# Mutating a nanobody against the DUF503 domain-containing protein of Dolosicoccus paucivorans

Target sequence: MSYVIVTAYEVELYFFESHHLKDKRRVLKSLIQRGRQRFGLSISEVDHLDHWQTGTIGLAIVSNSDSHNERIIDRFLKAIEEWYPVEITKLSRY

Starting nanobody, numbered sequentially rather than by an antibody scheme: QVQLVESGGSLVQPGGSLRLSCAASGRTFKYFGMGWFRQAPGKEREFVAAIIMGLEFANYADSAKGRFTLSRDNTKNTVYLQMNSLKPDDTAVYYCAAVGPGKIGRRPDDWDYWGQGTQVTVSS

Computed backbone of the complex, before any changes:
């Protein structure tokens, strides 16, 4: 029996302190790096790459437990709004 | 297909608290979105808070952060909105909303199902 559970999300973000594309990219680079290092996520920007105030990230995690994956994603979603000047405007589970 | 029933709206003094509930019935979806919007007279329906059933993360509008708490009971397909420190500006009809599995958003167009609303009035 296989225990490989992959959980993936798409997260749309609004960067309310951004005034230029480089402002968004600086925040997003840090957010992505921390998502990888602190939370073990596979994560990258997947849409709105040239938008100065909007960004969309895709993320995924694998384990043997759906509830474990969702707990990690819960912690990440709470953390990014606490640590960064961003607002989650859409959240989609794959 | 999905029916939403809100309850708990009432008249309350400024500084008071209310707890709204919304039960979903009919076809249920693992990880469907549920949330709350509100509409004051003459204004557009505005986002208050939402959650994907199955997560603990709740997404709040700025006007709700720190005062309102969204919680859920997955066994009853029910969400609750605890509203504290109520202000006259919170006066509105509060609508429960739901959307098919896997998504939530802040615009009314992001949501497929709506309740009939429950009136909250904050007045001295």

All structures and binding effects here are computed predictions, not laboratory measurements.

## 1. Candidate F57Y

Would F57Y, in the binder's CDR2, disrupt binding to the target? No, it enhances predicted binding and becomes the baseline. Like phenylalanine, tyrosine nestles against target L77, K78, E81, I88 and L91. It also hydrogen-bonds to E81, so the added hydroxyl probably explains the gain.

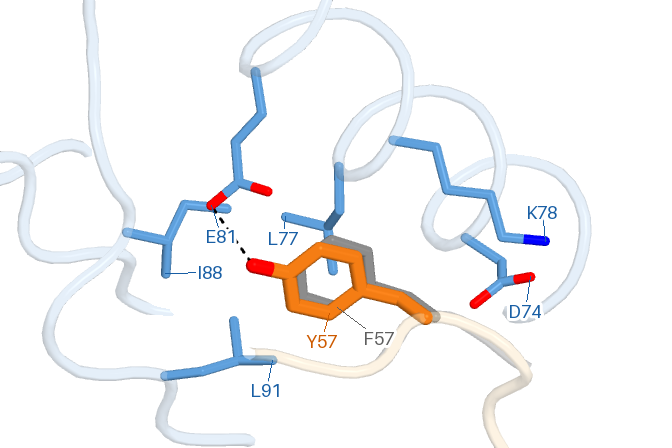
F57Y beside target L77, K78, E81, I88 and L91, with the old side chain gray, the new orange and the target blue. These views use one predicted model apiece and draw its polar contacts as dashes; some don't hold up in repeat predictions, and the text doesn't count them.

## 2. Candidate G102W

With G102W in CDR3, is binding tightened or loosened? Loosened, by the look of the prediction. Tryptophan keeps the backbone hydrogen bond with target R93 and leans against that residue. However, binder K30 and Y31 lose their bonds to target D66, suggesting that the bulk unsettles CDR1.

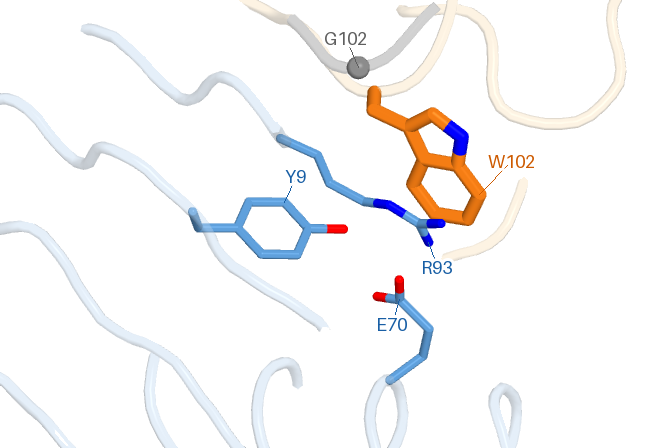
G102W near target Y9, E70 and R93.

## 3. Candidate Y31R with R106M

How would binding shift with Y31R in CDR1 and R106M in CDR3? It is predicted to weaken greatly. Binder R31 forms salt bridges with target D66 and E70 but sits near the target's like-charged R93. Methionine gives up the salt bridge to target E87. Either mutation could be responsible.

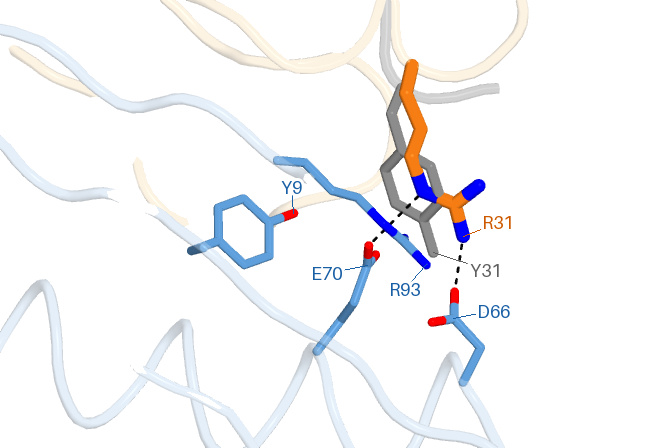
Y31R among target D66, E70 and R93.

## 4. Candidate I52F with E56Y

Would I52F and E56Y, both in CDR2, be a step backward? Yes, predicted binding worsens sharply. In the baseline, I52 touches target L91 and E56 pairs with target K78. Added bulk or lost charge may matter, but the candidate has no reliable pose to inspect.

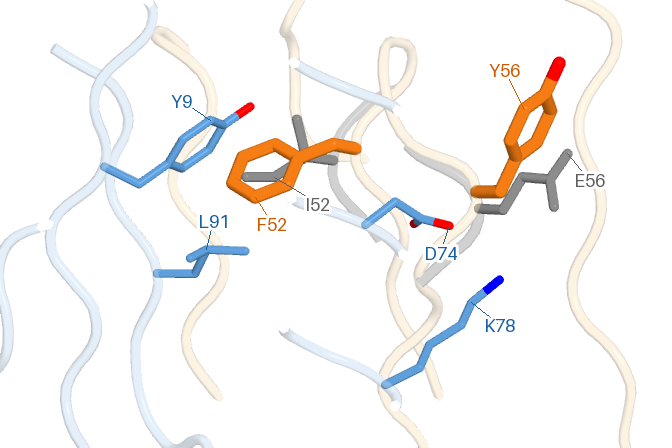
I52F and E56Y with target Y9, D74, K78 and L91.

## 5. Candidate Y31F

Would Y31F disrupt binding? No, predicted binding looks undisturbed, and the baseline stays. The ring still rests on target E70 and R93, so the lost hydrogen bond to target D66 seems dispensable.

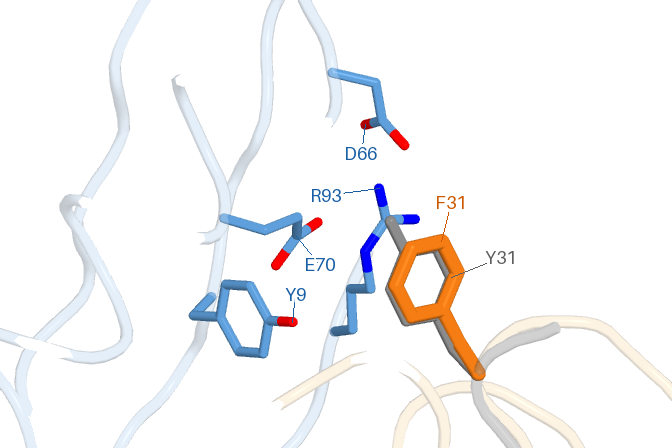
Y31F beside target D66, E70 and R93.

## 6. Candidate R106W

Does R106W tighten or loosen binding? It loosens predicted binding considerably. Tryptophan still lies against target E87 and T89, and makes a backbone hydrogen bond with T89. A neutral ring cannot replace arginine's salt bridge to E87, which is the likely cost.

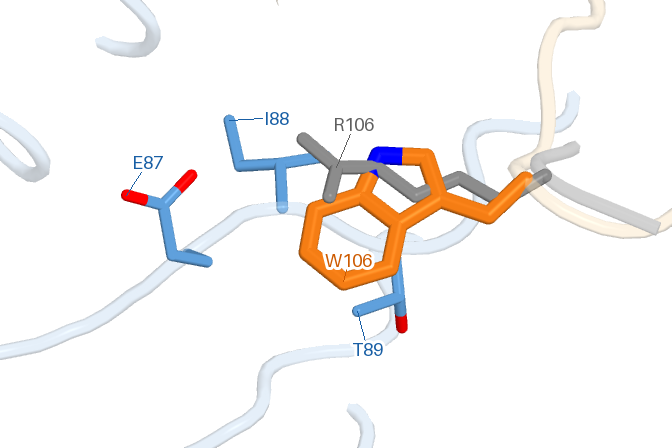
R106W along target E87, I88 and T89.

## 7. Candidate L55Y with R106F

How would binding shift if the binder took on L55Y in CDR2 and R106F? It is expected to weaken severely. The mutations replace a leucine touching target Y9, E70 and D74 and remove the charge facing target E87. No dependable pose emerges, and their effects cannot be separated.

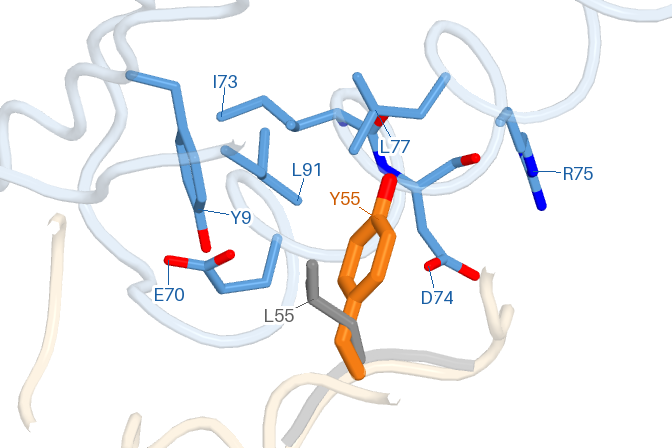
L55Y laid onto the baseline's pose, near target Y9, E70 and D74.

## 8. Candidate G102E

Would G102E set this binder back? Yes, modelled binding worsens. Glutamate retains the backbone bond to target R93 and adds side-chain contact there, while binder Y31 slips off target E70. A side chain here may crowd its neighbours.

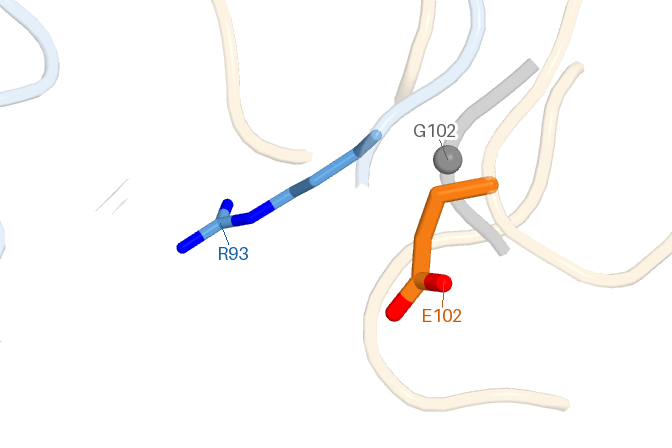
G102E beside target R93.

## 9. Candidate G105F

Would G105F in CDR3 disrupt binding? Yes, predicted binding suffers. Glycine only grazes target T89 and K90, whereas phenylalanine presses on K90. That lysine loses its salt bridge with binder D110, and binder L55 leaves target Y9, apparently a poor trade.

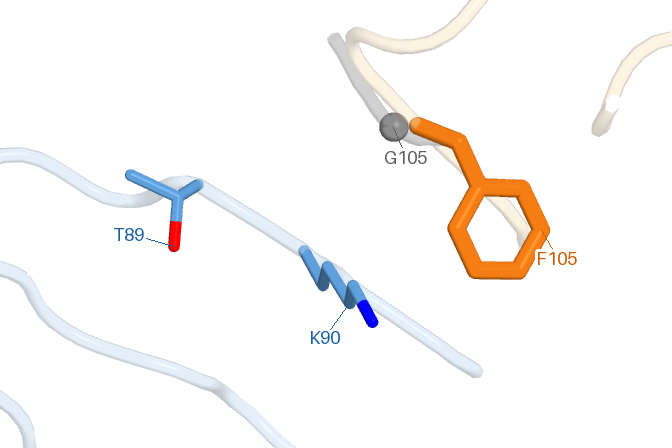
G105F next to target T89 and K90.

## 10. Candidate I104R

With I104R in CDR3, is binding tighter or looser? Much looser, the prediction says. Isoleucine meets target L91 through both a backbone hydrogen bond and nonpolar packing. A charged side chain probably suits that spot badly, though the candidate cannot be placed with confidence.

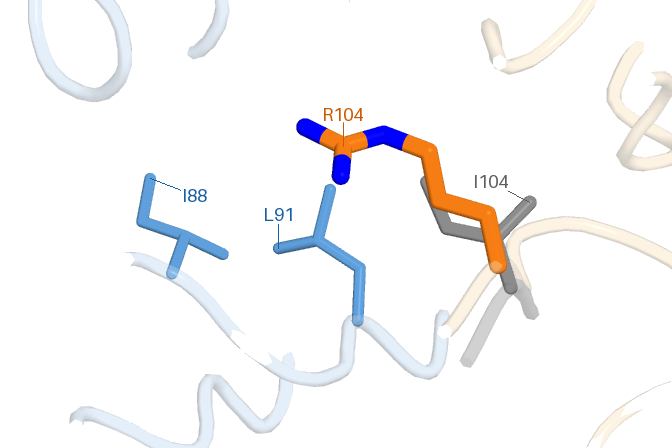
I104R near target I88 and L91.

## 11. Candidate G54S

How would binding respond to G54S in CDR2? It is predicted to strengthen, and this candidate becomes the baseline. Glycine has no lasting target contact, while serine hydrogen-bonds to target E70. That bond seems to outweigh binder Y31's lost packing against E70.

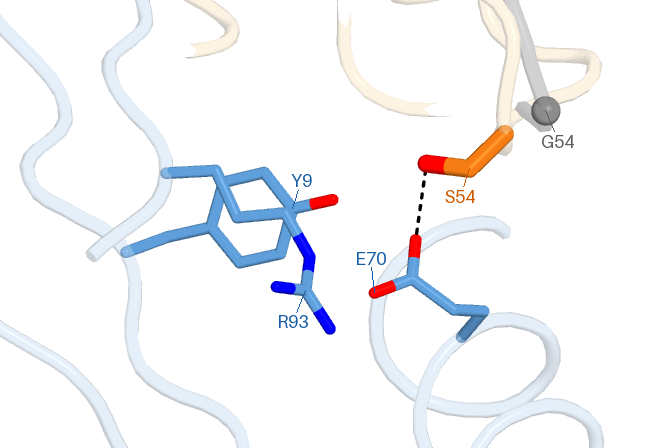
G54S with target Y9, E70 and R93.

## 12. Candidate G102N

Would G102N be a step backward? Yes, a large one in predicted binding. Asparagine keeps the backbone bond and rests against target R93, while binder Y57 loses touch with target L91. These modest changes do not explain so large a drop.

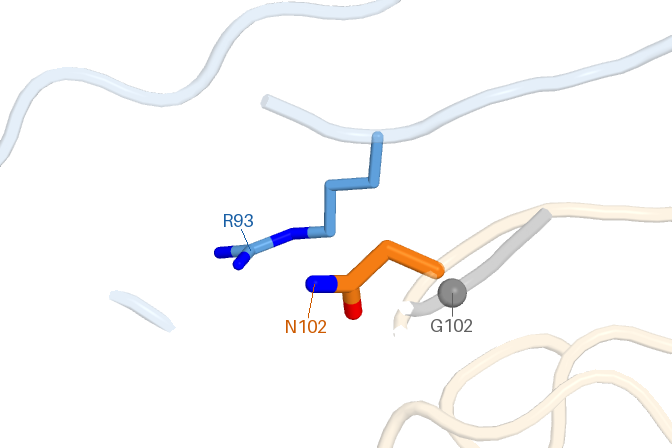
G102N beside target R93.

## 13. Candidate I52L

Would I52L impair binding? Yes, computed binding declines. Leucine still touches target L91, but binder S54 loses its bond to target E70 and binder Y57 parts from target L91. Isoleucine's branching may help position the rest of CDR2.

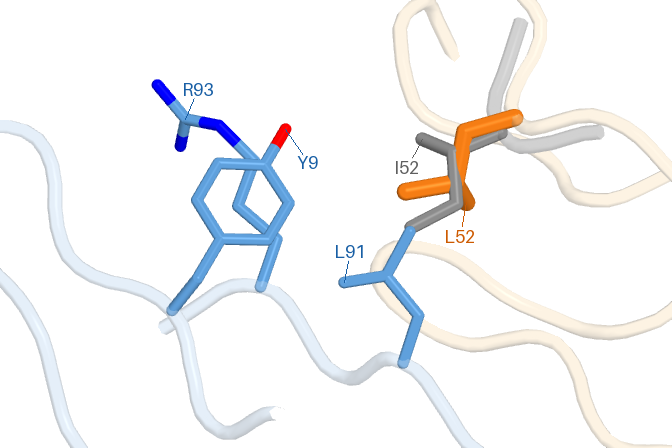
I52L near target Y9, L91 and R93.

## 14. Candidate Y57G

Is binding tightened or loosened by Y57G? Greatly loosened, as modelled. Glycine removes the ring that spans target L77, K78, I88 and L91, along with the hydrogen bond to target E81. No trustworthy pose remains, consistent with the ring serving as an anchor.

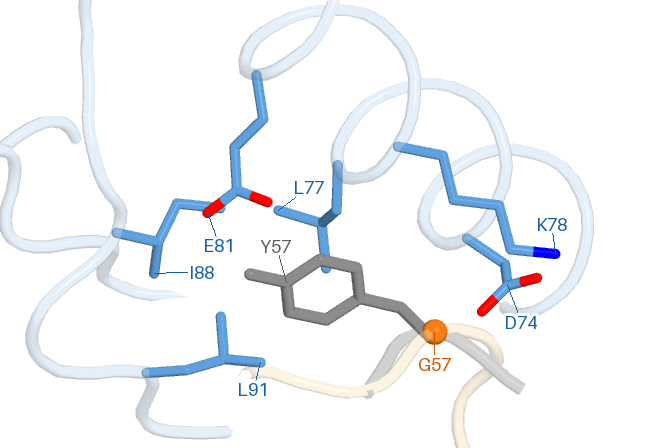
Y57G laid onto the baseline's pose, with target L77, K78, E81, I88 and L91.

## 15. Candidate L55N

How would binding shift with L55N? It is expected to weaken sharply. Leucine lies between Y9 on a target strand and E70 and D74 on a target helix. Polar asparagine probably fills this space poorly, although its own placement is uncertain.

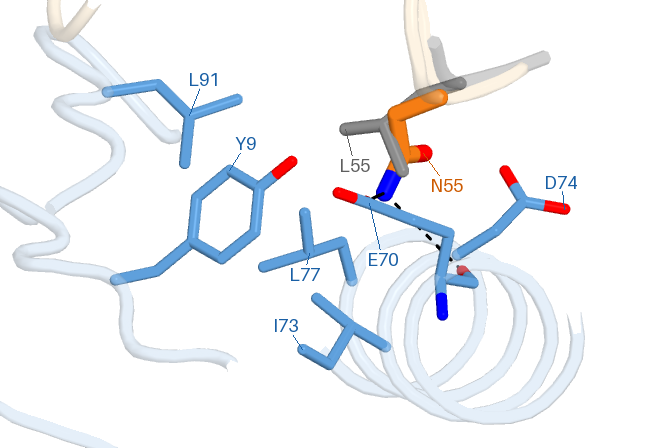
L55N among target Y9, E70 and D74.

## 16. Candidate Y31D with L55F

Would Y31D and L55F be a step backward? No, they are a predicted step forward, and both enter the baseline. Aspartate trades tyrosine's hydrogen bond to target D66 for a salt bridge with target R93. Phenylalanine keeps leucine's contacts and also reaches target L77. Elsewhere, binder K65 gains a salt bridge to target E87, while binder K30 loses its own to target D66. Charge pairing, fuller packing or both could account for the gain.

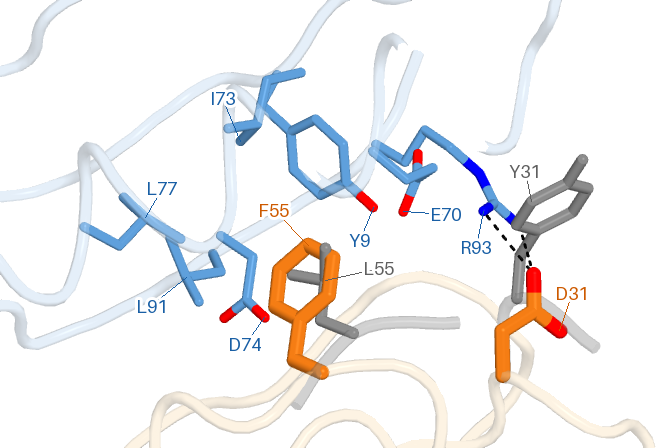
Y31D and L55F with target Y9, E70, D74, L77 and R93.

## 17. Candidate R106Y

Would R106Y disrupt binding? Yes, predicted binding falls. Tyrosine touches target E87 and T89 and preserves the backbone bond to T89, but the salt bridge to E87 disappears, again the probable cause. Binder Y57 also loses its hydrogen bond to target E81.

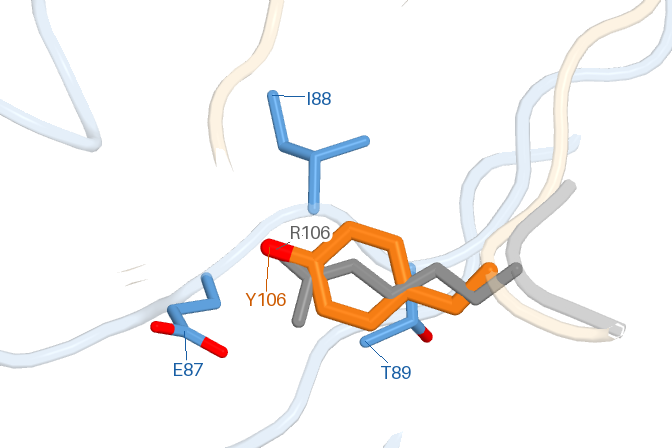
R106Y along target E87, I88 and T89.

## 18. Candidate G102E

On the present baseline, does G102E tighten or loosen binding? It loosens modelled binding. Glutamate keeps the backbone bond and now forms a salt bridge with target R93, but binder D31 loses its own. The new charge also sits near target E70, so it may merely swap one pairing for another while adding repulsion.

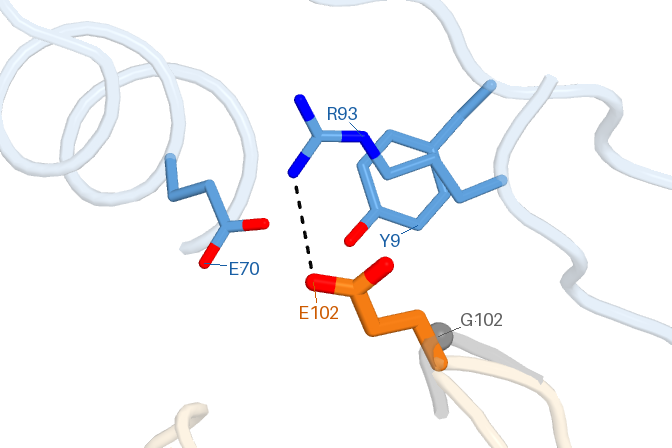
G102E near target Y9, E70 and R93.

## 19. Candidate F55V

How would binding change with F55V? It is predicted to weaken. Phenylalanine fits against target Y9, E70, D74 and L77, whereas valine only brushes the target. Binder E56 and Y57 also lose their backbone hydrogen bonds to target D74, suggesting that valine is too short to seat the loop.

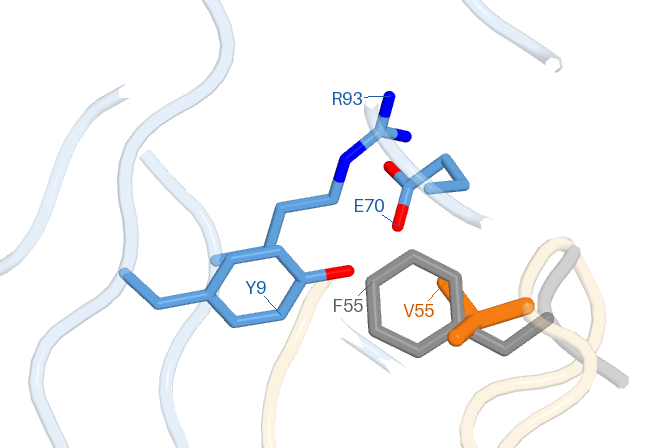
F55V, with the old binder laid onto the new pose, near target Y9, E70 and R93.

## Which design comes out best?

Candidate 16, carrying Y31D, G54S, L55F and F57Y, is predicted to bind far better than the starting nanobody, and its interface is modelled with confidence.

Its sequence: QVQLVESGGSLVQPGGSLRLSCAASGRTFKDFGMGWFRQAPGKEREFVAAIIMSFEYANYADSAKGRFTLSRDNTKNTVYLQMNSLKPDDTAVYYCAAVGPGKIGRRPDDWDYWGQGTQVTVSS

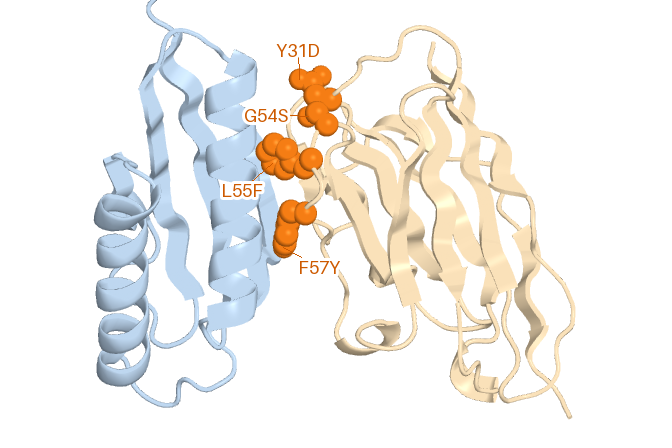
The final complex, with the target pale blue, the binder pale orange and the mutated side chains as orange spheres.

## What does this target want from a binder?

The predictions favor aromatic CDR2 side chains where the target's helix meets its strands. Binder position 57 does best with tyrosine, which covers nonpolar surface and bonds to target E81. Position 55 suits a sizeable hydrophobic residue, either leucine or phenylalanine. Nearby, isoleucine is preferred to leucine at 52, and serine to glycine at 54. Binder position 31 is more tolerant, and aspartate there pairs with target R93, though its benefit appears only alongside L55F.

In CDR3, the predictions favor keeping binder G102, I104 and R106, whose backbones bond to target R93, L91 and T89 respectively. Position 104 appears to need a nonpolar side chain and 106 a positive charge for target E87, while binder D110 pairs with target K90.

They argue against adding side chains at binder G102, bulk at G105 or positive charge at I104, and against neutralizing R106, making position 55 small or polar, or removing the ring at 57.